A single glutamate, the only acidic residue in the site, sits among methionines, leucines and tyrosines on a mostly helical face of a DUF721 domain-containing protein from Chitinophagaceae. That protein is the target here, and the binder is a 114-residue nanobody. All the structures and outcomes below are computed, with designs judged by their predicted interfaces, and nothing has been measured.

Target sequence: MNSEMNMGEAMQAFLNKSKLKKGIQAQQLTEVWENMMGKTVARYTEKLQLVNHTLFISTHVAPLRHELMYQRETIMQRVNEILGADTVKEVVIR

Starting nanobody: QVQLQESGGGLVQAGGSLRLSCAASGSEIIIIYMGWYRQAPGKQREFVAISRFLKVDYAGSVKGRFTISRDNAKNTVYLQMNSLEPEDTAVYYCNVKLQPGRYWGQGTQVTVSA

Folding the sequences together gives this model.
Amino acid sequence: MNSEMNMGEAMQAFLNKSKLKKGIQAQQLTEVWENMMGKTVARYTEKLQLVNHTLFISTHVAPLRHELMYQRETIMQRVNEILGADTVKEVVIR
Amino acid sequence: QVQLQESGGGLVQAGGSLRLSCAASGSEIIIIYMGWYRQAPGKQREFVAISRFLKVDYAGSVKGRFTISRDNAKNTVYLQMNSLEPEDTAVYYCNVKLQPGRYWGQGTQVTVSA
């Protein structure tokens, strides 16, 4: 064990840091969503992801999905108010 | 199985204010939208206000005087009615769209005296 960190250890540390950063961002998004919509709606939100300024939201509950589609622009505005301007540029409901 | 509990109606003089509330209860309910309708004697039930998740809308006759709000944690909608006029006299009904289905309250009387 004569080097401070071998290549495998350095690669694993980088991967863990990237996963931690993504986990923090995902947790912030989840908290924002729950505060906006309440715990029950958040529970029925199957996917909530932000990828390249696109917010993906999915749910198995058809009436909820249709209502979210109707409110896409408002969702974008509210998330950007909380997480920062230009965080979301498009909302996709599935 | 969903229950709606309305409250806040009553008698008030013109220019006064009332606040209606409607709480929806039941297990694992998802409230899509909540709103208020009203029916005056001899008239058809008419739209007053609706609260979707993030947007609200009002009938033109109440805009600027009534404010709808909703507490998603309590599954409760409120209607703050200011500057009441005798023409606002009606039975006010809570209406909610849930999964599953759409439900009406029993109604609460609002009477505005001149």

Numbering runs sequentially along each chain rather than following an antibody scheme. Every variant is built on, and compared with, the best design so far, which I call the reference. Edits are always in the binder. The first reference is the starting nanobody, which the prediction cannot place reliably on the target.

The first variant is Lys55Asn, in CDR2, where the lysine has no dependable contacts to list. It comes out about level with the reference and is set aside. Trading a long cation for a short amide leaves the binder's position just as uncertain.

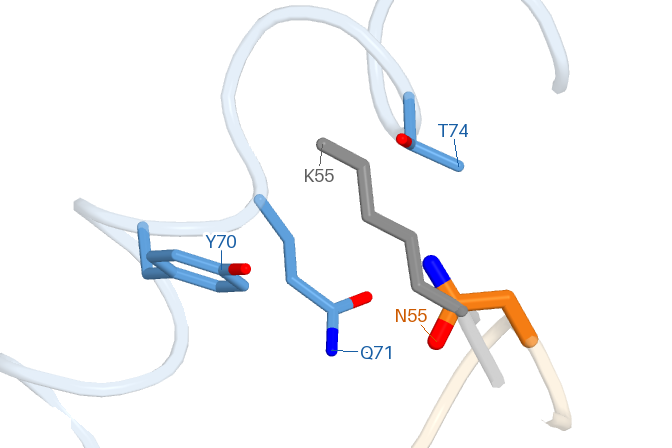
Lys55Asn near target Tyr70, Gln71 and Thr74, with the old side chain in gray, the new one in orange and target residues in blue. Each close-up shows one of several predicted models, with close polar atoms joined by dashes; the discussion ignores those that don't recur across predictions.

Leu54Val shortens the neighboring CDR2 residue, which also has no known partner. The score is essentially unchanged, and the edit is not kept. A smaller, beta-branched hydrophobe here does not settle the complex by itself.

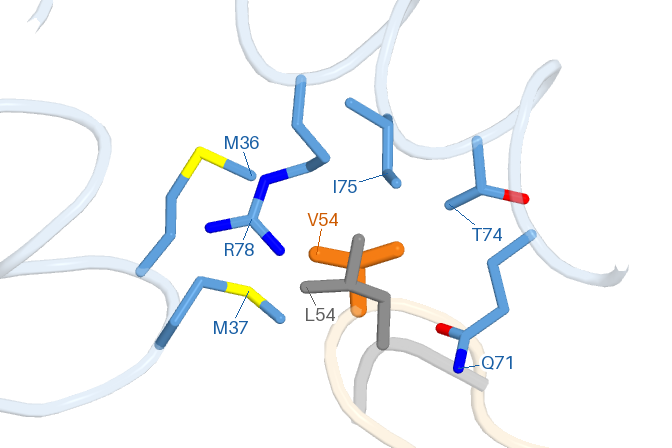
Leu54Val with target Met36, Met37, Gln71, Thr74, Ile75 and Arg78.

Ile29Val/Phe53Tyr removes a methyl group in CDR1 and adds a hydroxyl in CDR2, at two positions without assignable contacts. This ties with the reference, which stays. Both edits are conservative, and the binder still has no clear seat.

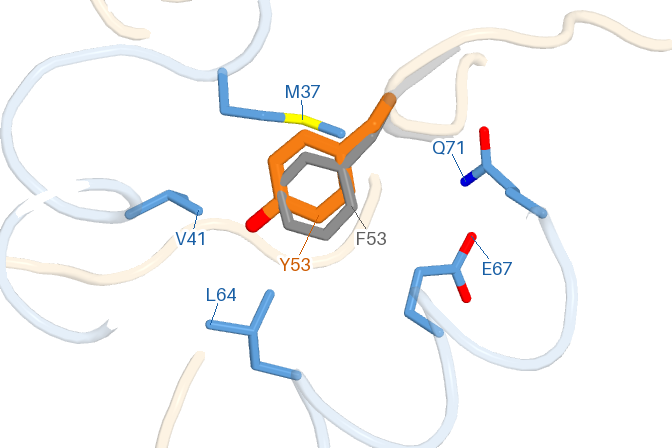
Phe53Tyr with target Met37, Val41, Leu64, Glu67 and Gln71.

Ile29Arg/Arg52Ser puts a positive charge into CDR1 and takes one out of CDR2, where neither old residue has a defined partner. The score hardly moves, so the pair is dropped. With the placement still unresolved, the tie says little about either position.

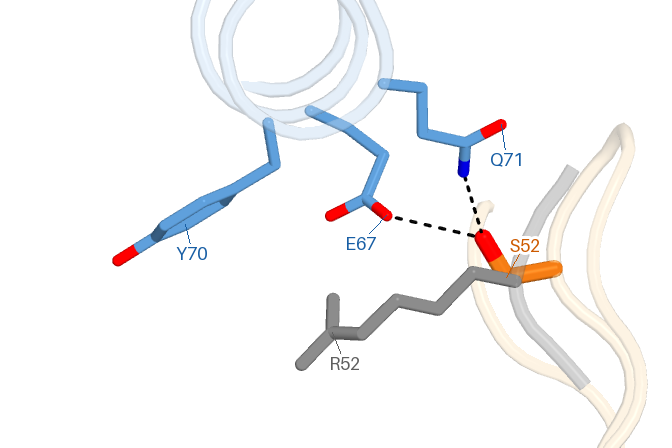
Arg52Ser with target Glu67, Tyr70 and Gln71.

Glu28Phe/Phe53Trp adds aromatic bulk to both loops, again replacing residues whose contacts are unknown. It is neither superior nor inferior, and the start remains the reference. The extra ring surface yields no trustworthy complex.

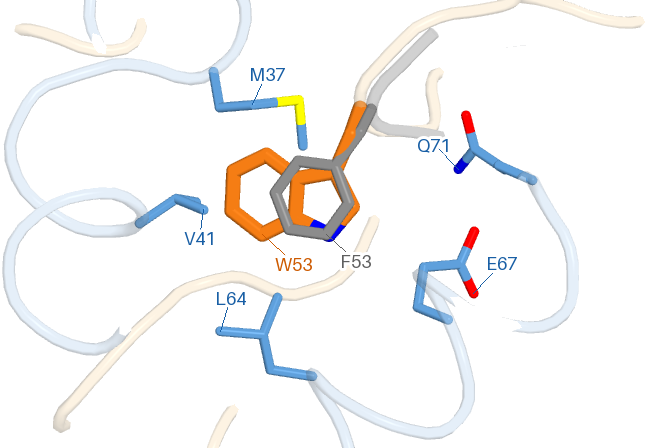
Phe53Trp with target Met37, Val41, Leu64, Glu67 and Gln71.

Ile32Leu/Leu54Val changes the branching of two hydrophobic residues, one in CDR1 and one in CDR2, neither with established contacts. This variant is superior by the score and becomes the reference. The binder now has a defined position. Leu32 lies against target Pro63 and Glu67, while Val54 meets target Gln71, Thr74, Ile75 and Arg78 and hydrogen-bonds to Gln71 through its backbone. Since Leu54Val alone made no difference, Ile32Leu appears necessary for the gain, though it may need the valine alongside it.

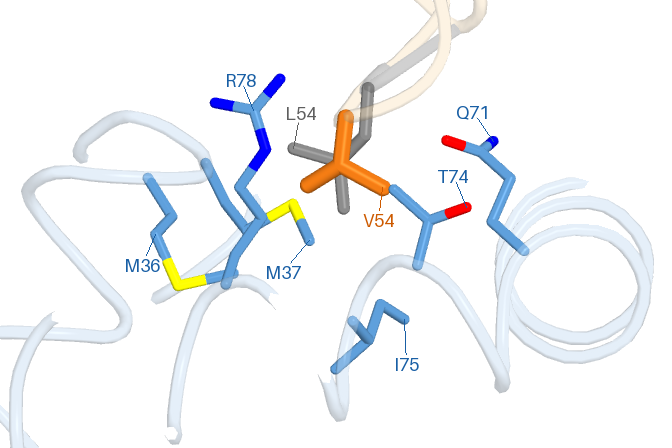
Leu54Val with target Met36, Met37, Gln71, Thr74, Ile75 and Arg78.

Leu32Asn replaces the leucine resting on target Pro63 and Glu67 with a polar residue of similar shape. The result is far inferior and is discarded. The prediction can no longer place the binder. A proline ring and the carbon stem of a glutamate offer an amide little, so this spot probably needs a nonpolar side chain.

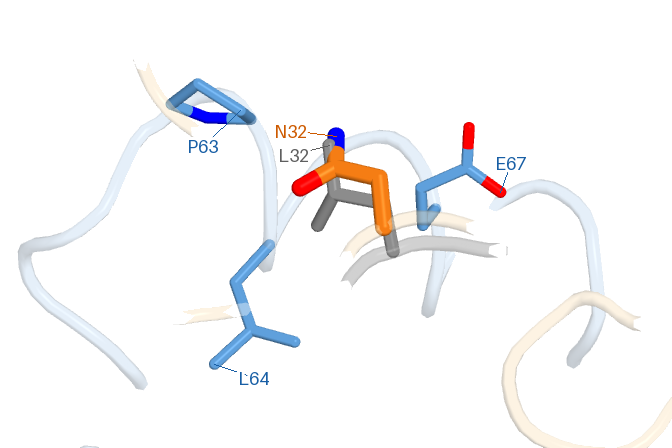
Leu32Asn with target Pro63, Leu64 and Glu67.

Tyr33Gly/Phe53Ser removes two rings. Tyr33 only grazes target Glu67, whereas Phe53 spreads over target Met37, Val41, Leu64, Glu67, Leu68 and Gln71, with a backbone hydrogen bond to Gln71. By the score the variant is inferior, so the reference holds. The binder again loses its defined position. Serine may cover too little of that surface, or glycine may loosen CDR1, and this pair cannot separate the two.

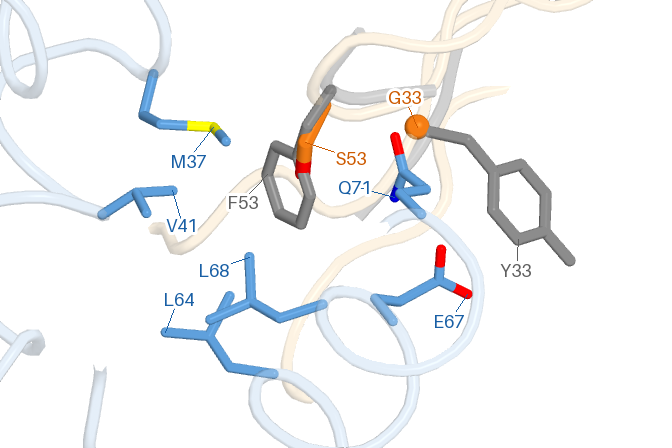
Phe53Ser and Tyr33Gly with target Met37, Val41, Leu64, Glu67, Leu68 and Gln71.

Tyr33Lys/Phe53Gln swaps the same two rings, one glancing off target Glu67 and the other covering the patch around target Met37, for long polar side chains. It proves superior, and both edits carry forward. Gln53 touches Met37, keeps the backbone bond and adds a second hydrogen bond to target Gln71. Val54 now reaches Met37 too, while Lys33 only brushes Glu67. The added bond or a positive charge near the glutamate could be responsible. Either way, position 53 need not be aromatic.

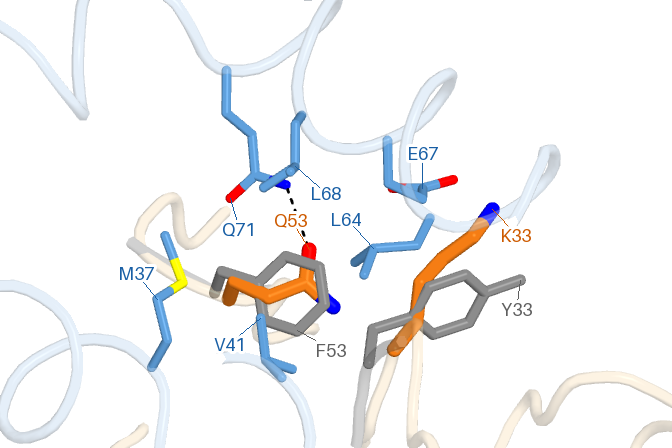
Phe53Gln and Tyr33Lys with target Met37, Val41, Leu64, Glu67, Leu68 and Gln71.

Arg52Lys/Gln53Leu alters adjacent CDR2 residues. Arg52 forms a salt bridge with target Glu67 and lies along Tyr70 and Gln71, and Gln53 has its target Met37 contact and two bonds to Gln71. The pair scores as inferior and is not adopted. Leu53 keeps the backbone bond and contacts target Met37, Leu64, Glu67 and Leu68. Lys52, however, has just a faint contact with Gln71, and binder Lys55 loses its hydrogen bond and packing with target Tyr70. The likely cost is the salt bridge, since lysine keeps the charge but lacks arginine's reach and flat, multiply bonding tip.

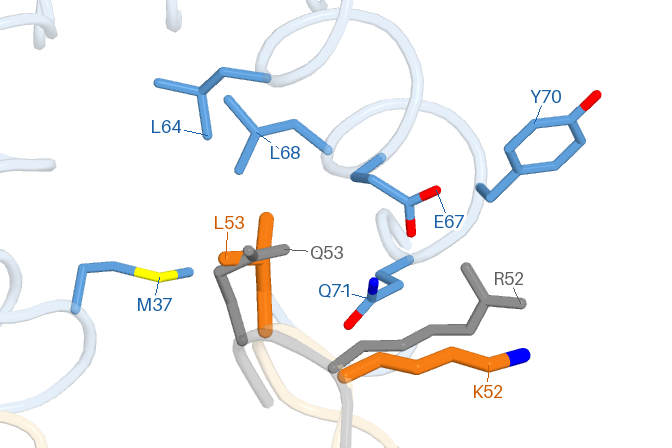
Gln53Leu and Arg52Lys with target Met37, Leu64, Glu67, Leu68, Tyr70 and Gln71.

In Glu28Leu/Val54Ala, the old glutamate pairs with target Arg43, and the old valine nestles against target Met37, Gln71 and Thr74. The score puts this variant far below the reference, and neither edit survives. Leu28 finds no lasting partner. Ala54 makes backbone bonds to target Gln71 and Arg78 but packs only against Thr74, and binder framework residue Asn72 loses hold of target Met36 and Met37. Both the missing salt bridge and the underfilled space at 54 could contribute.

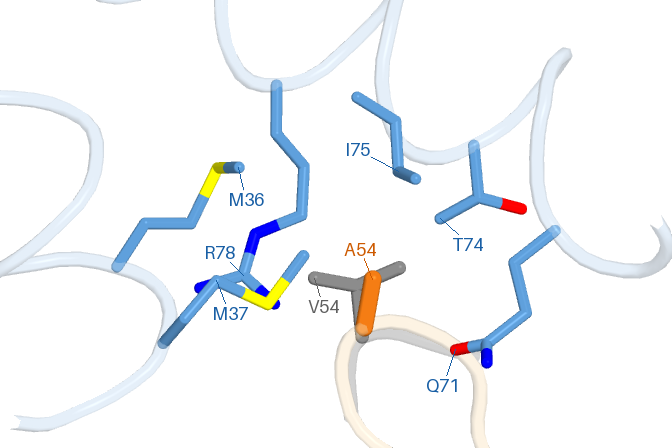
Val54Ala with target Met36, Met37, Gln71, Thr74, Ile75 and Arg78.

Leu32Phe/Val54Ile enlarges the leucine, which by now touches target Pro63, Leu64 and Glu67, and the valine beside target Met37, Gln71 and Thr74. The larger pair is inferior and is set aside. Phe32 reaches the same three residues as leucine. Ile54 keeps the backbone bond but packs against target Thr74 and Ile75, giving up Met37, and binder Lys55 loses its bond to target Tyr70. Extra bulk may shift CDR2, though either edit could be the cause.

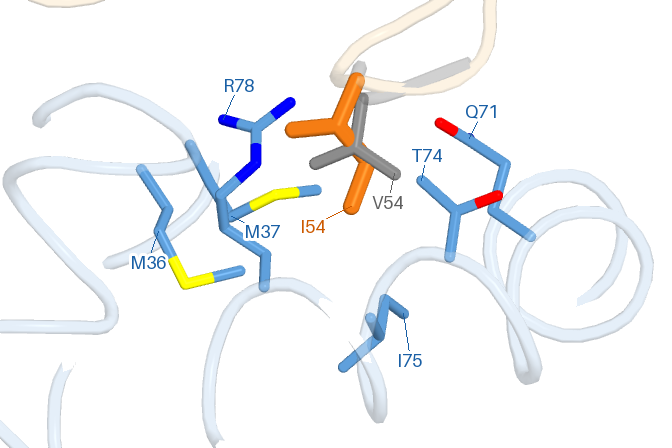
Val54Ile with target Met36, Met37, Gln71, Thr74, Ile75 and Arg78.

Ile29Thr/Gln53Leu replaces an isoleucine that just skims target Thr40 and the glutamine that touches target Met37 and bonds twice to Gln71. This time the variant is superior, and it takes over as the reference. Thr29 remains marginal, while Leu53 lies against target Met37 and Leu68 and retains the backbone bond. Binder Ile30 gains target Leu64, and Val54 gains target Met36. Leucine plausibly suits this greasy patch, though threonine may share the credit. The result also points to Arg52Lys as the liability when Leu53 appeared earlier.

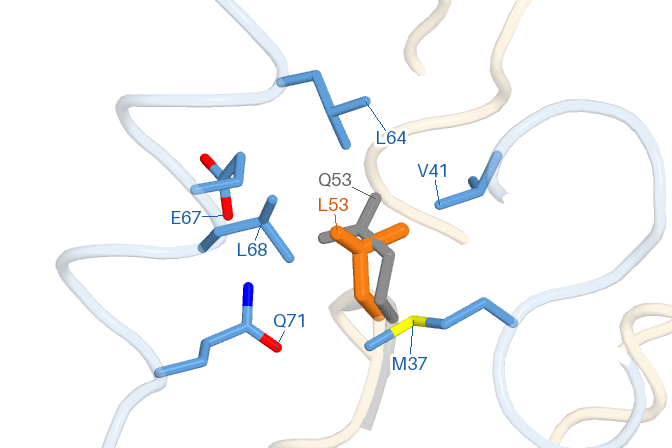
Gln53Leu with target Met37, Val41, Leu64, Glu67, Leu68 and Gln71.

Ile30Leu/Leu53Glu changes the isoleucine touching target Tyr44, Val61 and Leu64 and the leucine touching target Met37 and Leu68. It is inferior by a wide margin, leaving the reference in place. Leu30 trades Val61 for target Thr40 and Val41. Glu53 bonds to target Gln71 as glutamine did, but brings its negative charge close to target Glu67. Repulsion is the likeliest explanation, even though binder Lys33 gains a salt bridge to Glu67. A cost from Leu30 cannot be excluded.

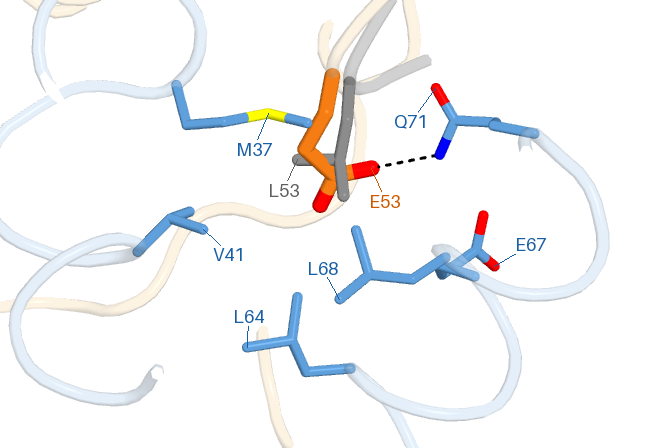
Leu53Glu with target Met37, Val41, Leu64, Glu67, Leu68 and Gln71.

Gln99Val is a single edit in CDR3, where the glutamine leans on target Val61. The score rates it superior, and it is carried forward. Val99 sits against target Pro63 instead. Elsewhere in the binder, Leu32 regains target Leu64, Lys33 forms a salt bridge with target Glu67, and Val54 reaches target Ile75, although Lys55 leaves target Tyr70. A compact hydrophobe probably suits the proline ring and lets the other loops settle more closely.

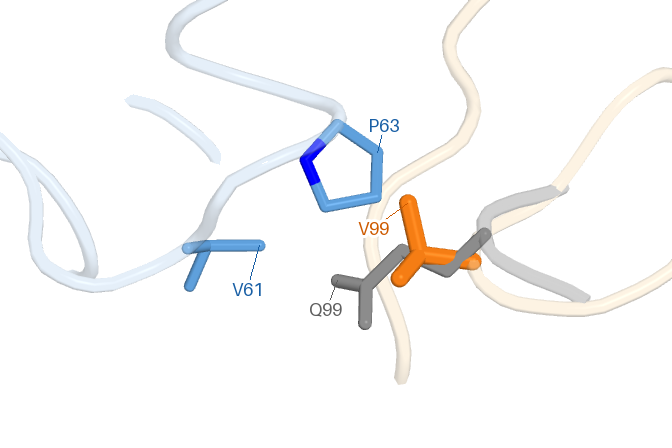
Gln99Val with target Val61 and Pro63.

Arg52Tyr/Val54Gln replaces the arginine bridging to target Glu67 and the valine now surrounded by target Met37, Gln71, Thr74 and Ile75. This combination is far inferior and is rejected. Tyr52 touches only target Tyr70. Gln54 gains a hydrogen bond to the backbone of target Met36 but loses Ile75 and the backbone bond to Arg78, and binder Leu53 comes away from target Leu68. Losing the Arg52 salt bridge again coincides with a drop, though the longer, polar residue at 54 may add to it.

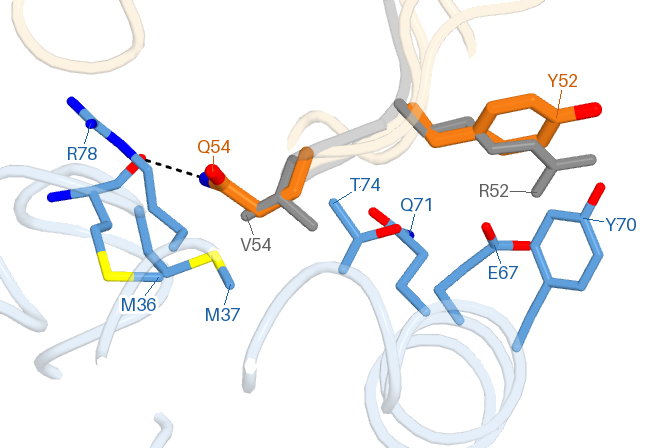
Val54Gln and Arg52Tyr with target Met36, Met37, Glu67, Tyr70, Gln71, Thr74 and Arg78.

Lys55Asn/Asp57Glu edits a lysine that touches target Gln71 and bonds to it through the backbone, plus an aspartate with no persistent contact. The score is about even, so the reference is kept. Asn55 preserves both Gln71 interactions and adds a hydrogen bond to target Thr74, while Glu57 only brushes target Tyr70. Binder Val54 loses target Ile75 and its bond to Arg78, so gains and losses may cancel.

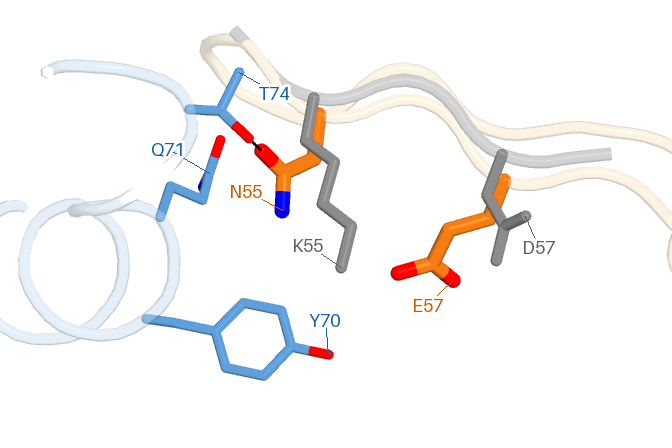
Lys55Asn and Asp57Glu with target Tyr70, Gln71 and Thr74.

The best design overall is the one reached with Gln99Val, which differs from the start by Ile29Thr/Ile32Leu/Tyr33Lys/Phe53Leu/Leu54Val/Gln99Val. It is far superior to the starting nanobody by the score, and its interface is predicted with confidence.

Final nanobody: QVQLQESGGGLVQAGGSLRLSCAASGSETIILKMGWYRQAPGKQREFVAISRLVKVDYAGSVKGRFTISRDNAKNTVYLQMNSLEPEDTAVYYCNVKLVPGRYWGQGTQVTVSA

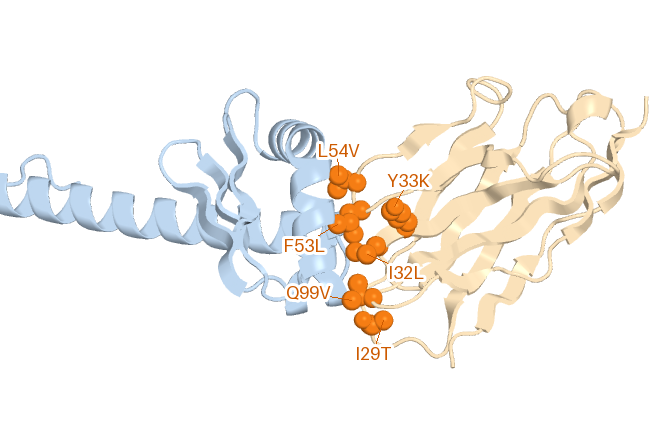
The whole final complex, with the target in pale blue, the binder in pale orange and side chains that differ from the start as orange spheres.

For this target, the predictions favor modest hydrophobes arranged around a positively charged answer to Glu67. On one side, binder Ile30 covers target Tyr44, Val61 and Leu64, binder Leu32 covers target Pro63, Leu64 and Glu67, and binder Val99 joins it at Pro63. Binder Arg52 and Lys33 both pair with target Glu67, with arginine apparently preferable to lysine or tyrosine at 52. On the other side, binder Leu53 meets target Met37 and Leu68, and Val54 fits among target Met37, Gln71, Thr74 and Ile75. The backbone of binder residues 53 to 55 bonds to target Gln71, and framework Asn72 bonds to the backbone of target Met37. Position 53 also accommodates glutamine, and 55 and 57 look tolerant.

The clearest thing the predictions disfavor is asparagine in place of Leu32. On the evidence of paired edits, they also argue against an acid at 53, stripping 33 and 53 down to tiny residues, giving up Arg52, and replacing Val54 with something smaller, larger or polar.